The target was a Streptomyces nucleotidyl transferase of the AbiEii/AbiGii toxin family, possibly a single domain of it.

Target sequence: MNLGDLHRRLLSDVLAIGTAYPLATAYGPVLALDDVIGTKVRALADRGAVRDLIDVHAASRHHTTADLETLGRRHARDEFCLEDLQARLAGAEWYEDEEFTAYGLTDADTVTLRAWARDWWDDLPRRLHEHPTDD

Starting nanobody, numbered sequentially along its chain: QVQLVESGGGLVQAGGSLRLSCAASGSDFEAVIAGWYRQAPGKQRELVATIFRRGDTNYADSVKGRFTISRDNAKNTVYLQMNSLKPEDTAVYYCRHFFAYSDIFVGYWGQGTQVTVSS

This is the structural model for those sequences.
Amino acid sequence: MNLGDLHRRLLSDVLAIGTAYPLATAYGPVLALDDVIGTKVRALADRGAVRDLIDVHAASRHHTTADLETLGRRHARDEFCLEDLQARLAGAEWYEDEEFTAYGLTDADTVTLRAWARDWWDDLPRRLHEHPTDD
Amino acid sequence: QVQLVESGGGLVQAGGSLRLSCAASGSDFEAVIAGWYRQAPGKQRELVATIFRRGDTNYADSVKGRFTISRDNAKNTVYLQMNSLKPEDTAVYYCRHFFAYSDIFVGYWGQGTQVTVSS
């Protein structure tokens, strides 16, 4: 998925939700891609629904996990908790295949998404707030 | 090995309440996610309620405001308080505990408990 397609997909979803997420710079159909991505990363951490996993996974093709964490923190109104984000990433294994196929994912797409979520889950505390690593 | 023990199902009149329990034994680890699924005859199994290790919860729209999930991390036990029950809530309810080990997530299912809501 190219960046323009990603922007349109995420923007449409954010506008359709009518969310309380802060999009102070939003005006009509134009939002900066990073602002939209940050809003979706915050939704993943706060809610962790199947579509939040799908949307942030799509964004991860264009951003590192560190970038995604930074964008989520920038768009958090109160607190952006990495422990909550980590727990939500386990949702990729928790939700059943049918939840993902309802959004049009193939079996291969779901395997890839689950691998991505597990890699992030494993890496998250080591990078930011984990005790000494094997370094 | 982890063993899940469910209790609390049964027959109840519409508008009534039931409380389901699911205790996990055989693990020194707290479940990172736990919750309840249900399956009515002829339908796909659906996720009803989820609770994360830190206490945050999610619910299916069909049960919001009527069902409350809670957990006791020290006992690895998950509860589902079901109020204002409707005939549509009739299903086999399955608990699930999801554990994170160093390399994998491992999910365990209960045997299921029947909840029947008469009109």

All structures and outcomes here were computed, and none was confirmed by experiment.

The first variant combined Ala100Arg and Ile104Gly in the binder's CDR3, where Ala100 had rested against target Trp121 and Ile104 had grazed target Arg118. The pair was predicted to help binding greatly, and the variant became the template for further replacements. The binder shifted, with Arg100 packing against and hydrogen-bonding to target Gln86, and Gly104 lightly touching Trp121. Arginine's reach and glycine's flexibility may both have helped the loop settle, but their effects were not separated.

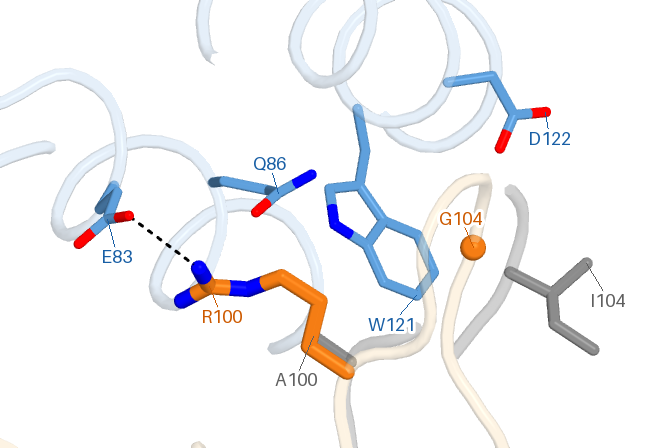
Ala100Arg and Ile104Gly near target Glu83, Gln86, Trp121 and Asp122, with the old binder laid onto the new pose, old side chains gray, new ones orange and target residues blue. Only one of the repeated predictions is pictured each time, with dashes for its possible hydrogen bonds; some don't hold up in repeat predictions, and the text doesn't count them.

Phe52Leu altered a CDR2 residue that lay against target Arg88. Predicted target engagement fell far below the template's. No reliable bound structure emerged. An aromatic face can stack against arginine's flat, charged end, and leucine probably could not supply that interaction.

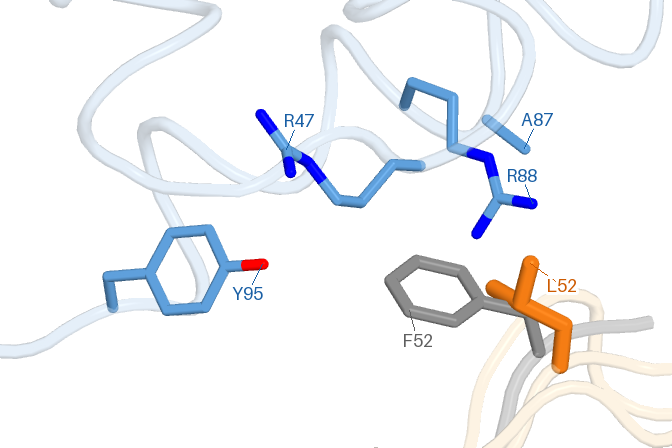
Phe52Leu laid onto the template's pose, near target Ala87, Arg88 and Tyr95.

Phe52Met was next paired with Asp56Glu. Both original CDR2 residues met target Arg88, Phe52 by packing and Asp56 through a salt bridge. Modelled binding suffered badly, and the binder could not be placed with confidence. Losing the ring again was a plausible cause, although the longer glutamate might also have misplaced the negative charge.

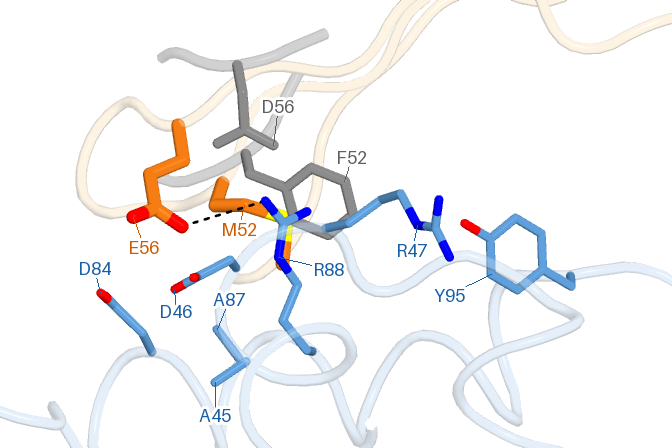
Phe52Met and Asp56Glu near target Asp84, Ala87 and Arg88.

Ile33Phe came with Arg54Leu. Ile33 in CDR1 had packed against target Ala90 and Trp94, while Arg54 in CDR2 formed salt bridges with target Asp46 and Asp84, despite lying near the like-charged Arg88. This variant was expected to associate much less readily than the template. Its position on the target was uncertain. Phenylalanine may have crowded Trp94, and leucine could not pair with the aspartates, so either might have been responsible.

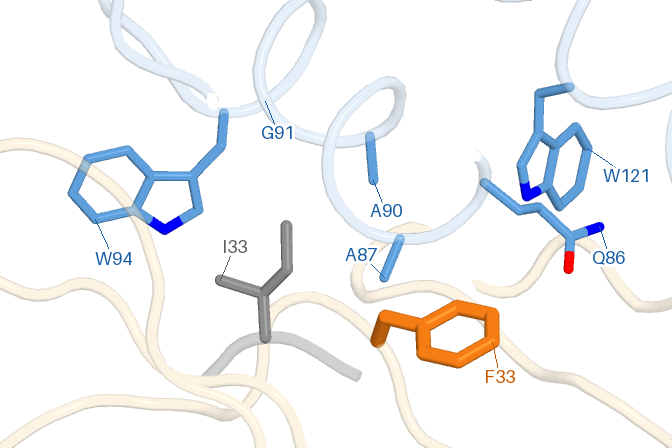
Ile33Phe near target Ala90, Gly91 and Trp94.

Val32Ala and Phe98Tyr changed a CDR1 residue that brushed target Ala87 and a CDR3 residue that packed against target Ala90, Glu93 and Trp94. Together they seemed, in the prediction, to hurt binding severely. There was no dependable complex to inspect. Burying tyrosine's hydroxyl could have been costly, but trimming Val32 could not be ruled out.

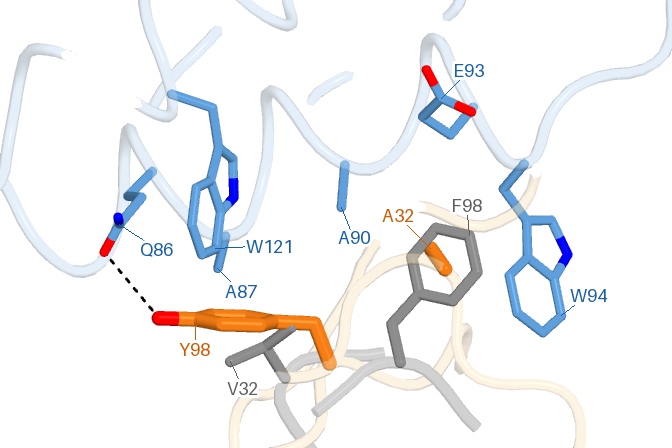
Phe98Tyr and Val32Ala near target Ala87, Ala90, Glu93 and Trp94.

Phe98Leu alone then replaced the same ring beside target Ala90, Glu93 and Trp94. Computed engagement was comparable to that of the template, which was retained. Leu98 held on to Glu93 and Trp94 but lost Ala90. As the binder shifted, its Phe52 reached target Ala87, its Arg54 reached target Glu83, and its Asp56 came near the like-charged target Asp84. A hydrophobic side chain without a ring apparently sufficed at position 98.

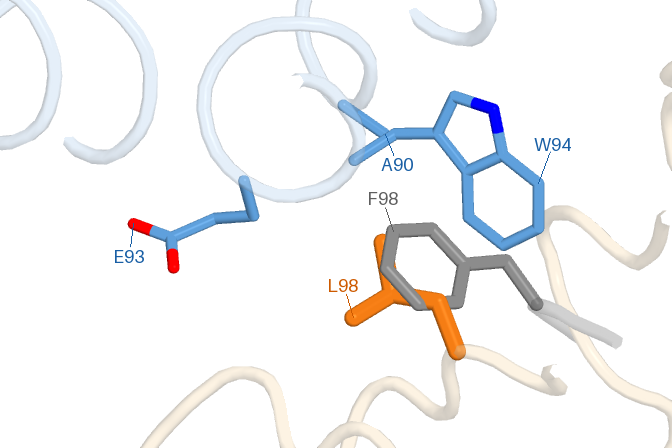
Phe98Leu near target Ala90, Glu93 and Trp94.

Ile33Val was combined with Phe105Asp. Ile33 had contacted target Ala90 and Trp94, and Phe105 in CDR3 had covered target Ala90 and Trp121. Predicted binding suffered heavily. Val33 kept both partners, whereas Asp105 exchanged its packing for a salt bridge with target Arg118. This suggested that the charge pair was a poor substitute for nonpolar cover, although the smaller valine may have contributed.

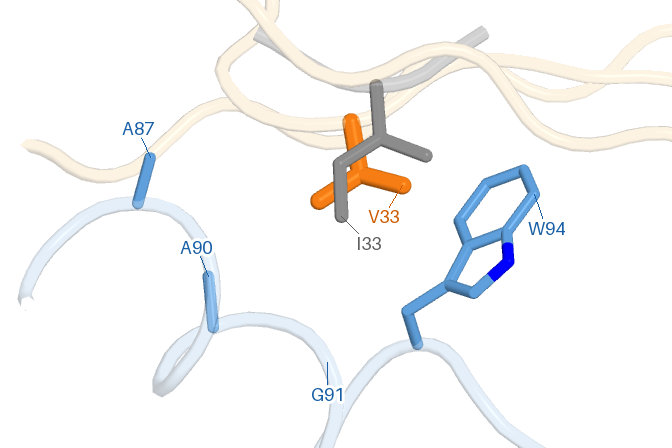
Ile33Val near target Ala87, Ala90 and Trp94.

Gly35Asn added a side chain at the end of CDR1, where glycine only just touched target Trp94. The variant was predicted to associate far less readily, and no convincing arrangement was found. The glycine's value probably lay in the room it left for the tryptophan, which asparagine would have invaded.

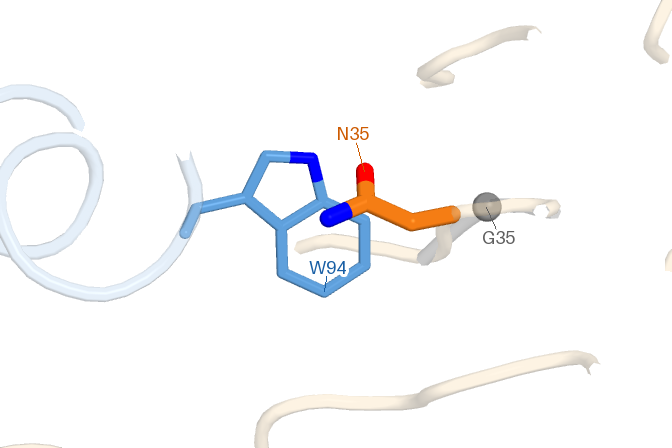
Gly35Asn laid onto the template's pose, beside target Trp94.

Arg54His and Phe98Ile replaced the binder's salt-bridge partner for target Asp46 and Asp84 and its ring against target Ala90, Glu93 and Trp94. The modelled harm to binding was large. His54, shorter and mostly uncharged, merely skimmed Asp84, while Ile98 kept Glu93 and Trp94. Leucine had been tolerated with those same partners, so the lost salt bridges were the likelier cause, though isoleucine's different branching could have mattered.

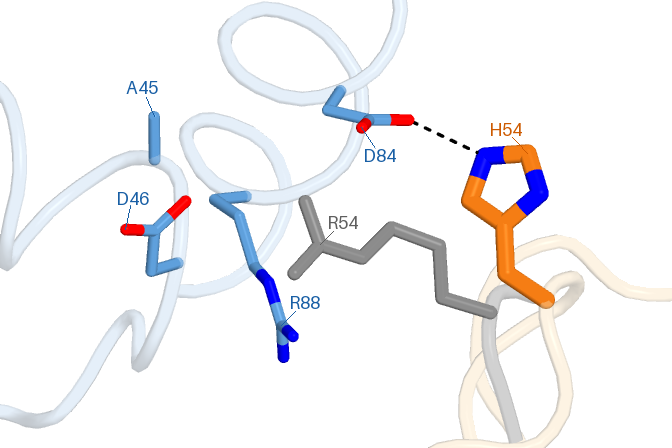
Arg54His near target Asp46, Asp84 and Arg88.

Phe98Asn and Phe105Lys replaced two CDR3 rings that between them covered target Ala90, Glu93, Trp94 and Trp121. Expected engagement was greatly reduced relative to the template. The binder moved, Asn98 retained only Trp94, and Lys105 found no lasting partner. Polar side chains appeared ill suited to this largely nonpolar patch, although the loss could not be divided between them.

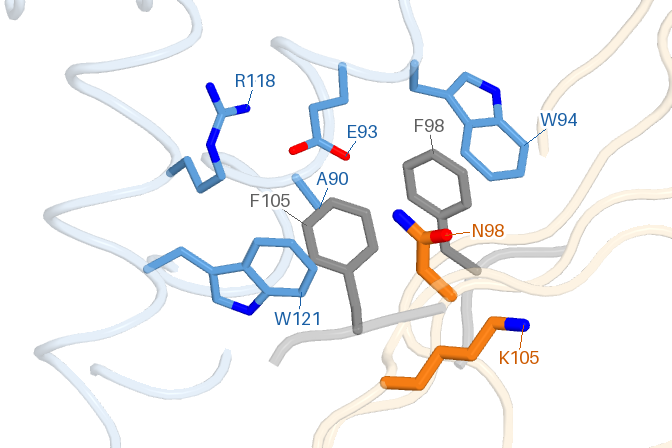
Phe98Asn and Phe105Lys near target Ala90, Glu93, Trp94 and Trp121.

Val32Tyr was joined by Phe105Val. Val32 had lightly met target Ala87, and Phe105 had lain against target Ala90 and Trp121. Binding suffered sharply in the model, which gave no trustworthy placement. Valine may have been too short to stand in for Phe105, or tyrosine too bulky at position 32.

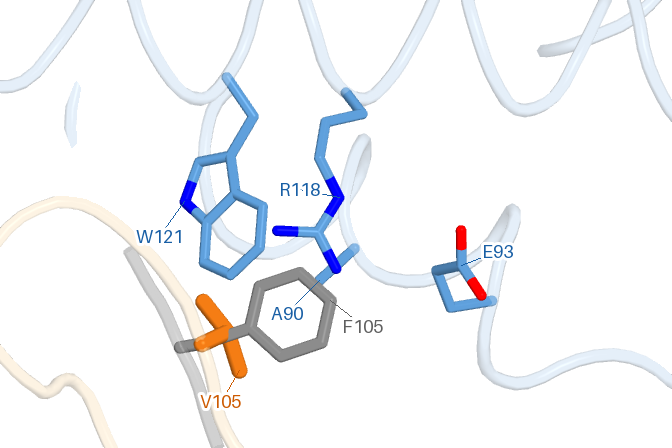
Phe105Val laid onto the template's pose, near target Ala90, Arg118 and Trp121.

Ile33Asp and Thr50Leu changed two binder neighbors of target Trp94. Ile33 packed against it and Ala90, while Thr50 in CDR2 both packed against it and formed a hydrogen bond with it. The variant was computed to associate much less readily, with no well-defined bound position. Aspartate would have put a charge on a nonpolar surface, and leucine lacked threonine's hydroxyl; either could explain the result.

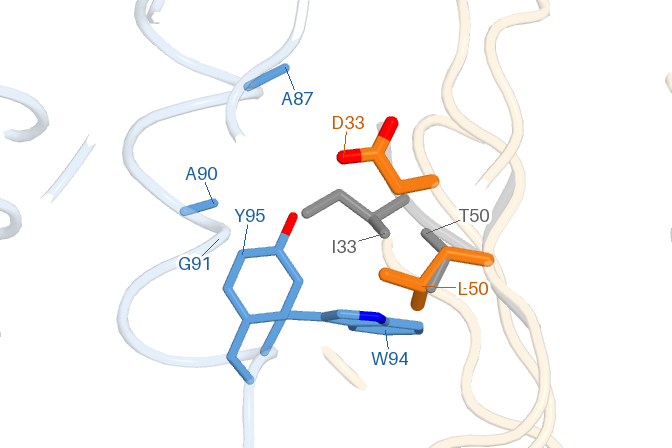
Ile33Asp and Thr50Leu laid onto the template's pose, near target Ala90, Trp94 and Tyr95.

Arg54Gln was paired with Asp103Ala. Arg54 bridged target Asp46 and Asp84, whereas Asp103 in CDR3 had no consistent contact in the template. The pair was predicted to hurt binding greatly. In a shifted pose, Gln54 packed against and hydrogen-bonded to Asp84 but lost Asp46, and Ala103 grazed target Trp121 and Asp122. A neutral hydrogen bond probably could not replace the salt bridges, although Asp103 might also have shaped its loop.

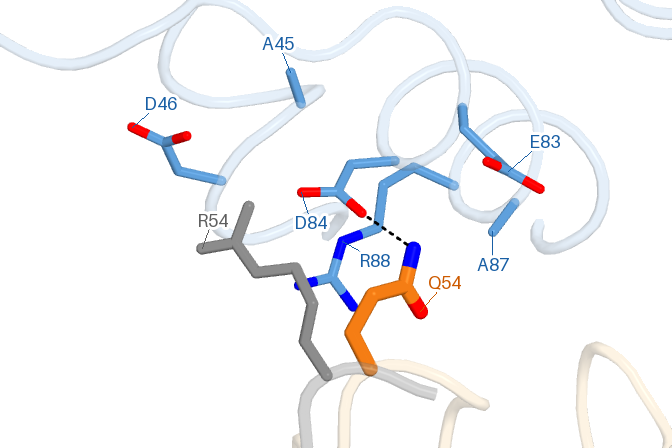
Arg54Gln near target Asp46, Glu83, Asp84 and Arg88.

Phe105Tyr added a hydroxyl to the binder's ring against target Ala90 and Trp121. Modelled engagement was about level with the template, which stayed in place. The pose changed: Tyr105 left Trp121 and packed against target Ala87, Arg88, Ala90, Gly91 and Trp94, while binder Val32 reached Ala90. The ring apparently found an equivalent seat, and its wider set of neighbors brought no predicted advantage.

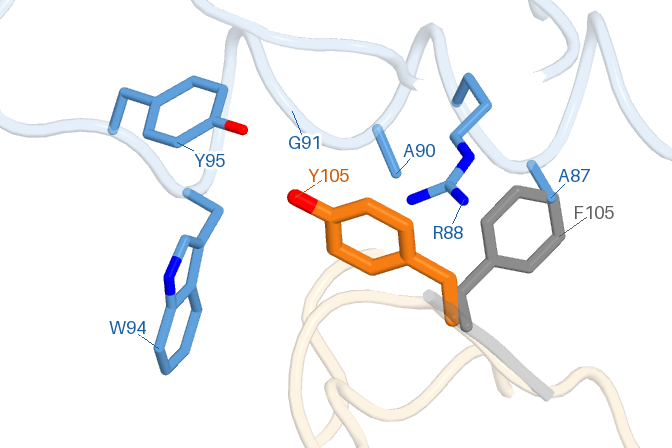
Phe105Tyr near target Ala87, Arg88, Ala90, Gly91 and Trp94, with the old binder laid onto the new pose.

Phe52Trp enlarged the CDR2 ring that rested on target Arg88. Predicted binding improved, and this variant became the template. With a shift in pose, Trp52 kept Arg88 and also packed against target Ala87. The broader indole probably preserved the stacking that leucine and methionine could not offer while covering more of the helix.

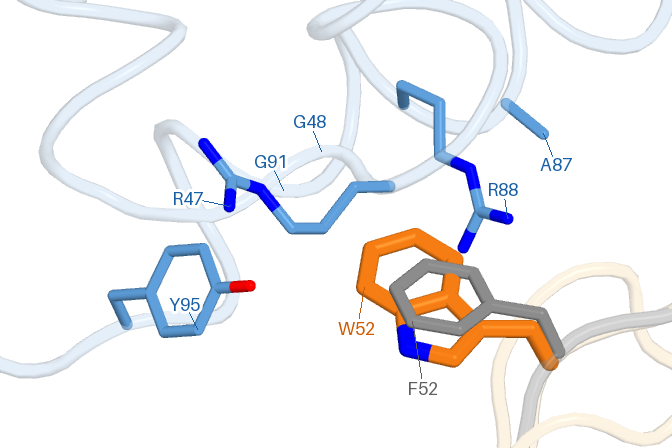
Phe52Trp near target Ala87, Arg88, Gly91 and Tyr95.

That variant was the best overall, carrying Phe52Trp, Ala100Arg and Ile104Gly. Its interface was modelled with confidence, and it was predicted to bind far better than the starting nanobody.

Final sequence: QVQLVESGGGLVQAGGSLRLSCAASGSDFEAVIAGWYRQAPGKQRELVATIWRRGDTNYADSVKGRFTISRDNAKNTVYLQMNSLKPEDTAVYYCRHFFRYSDGFVGYWGQGTQVTVSS

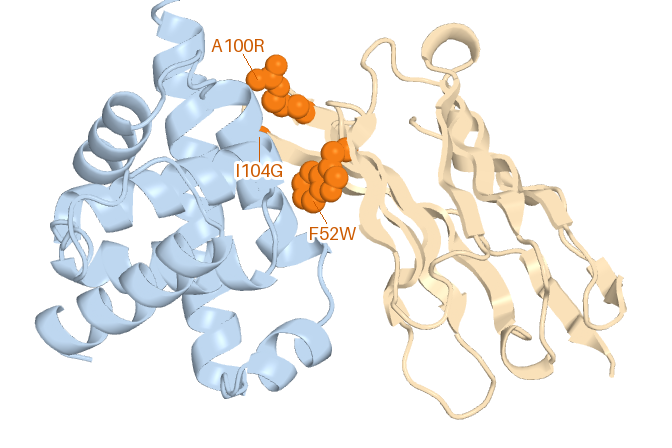
The final complex, with the target pale blue, the binder pale orange and side chains that differ from the start as orange spheres.

The predictions favored a binder that enclosed target Trp94. Binder Ile33, Leu47, Arg96 and Phe98 packed against it, Thr50 hydrogen-bonded to it, Tyr37 bonded to its backbone, and Gly35 seemed to leave it room. Position 98 accepted phenylalanine or leucine, and position 105 phenylalanine or tyrosine. Beside target Ala87 and Arg88, position 52 favored an aromatic side chain, with tryptophan the best of those tried.

Around this core, the predictions favored complementary charges. In the final complex, binder Arg54 paired with target Asp46 and Asp84, Arg53 with Asp84, Asp56 with Arg88, and framework Arg45 with Glu96. Binder Arg100, introduced alongside Gly104, paired with target Glu83 and hydrogen-bonded to Gln86.

The clearest things to avoid, according to single replacements, were leucine at binder position 52 and asparagine at 35. Paired replacements argued less directly against removing the positive charge at 54, losing the hydroxyl at 50, or placing charged or small polar side chains at 33, 98 and 105.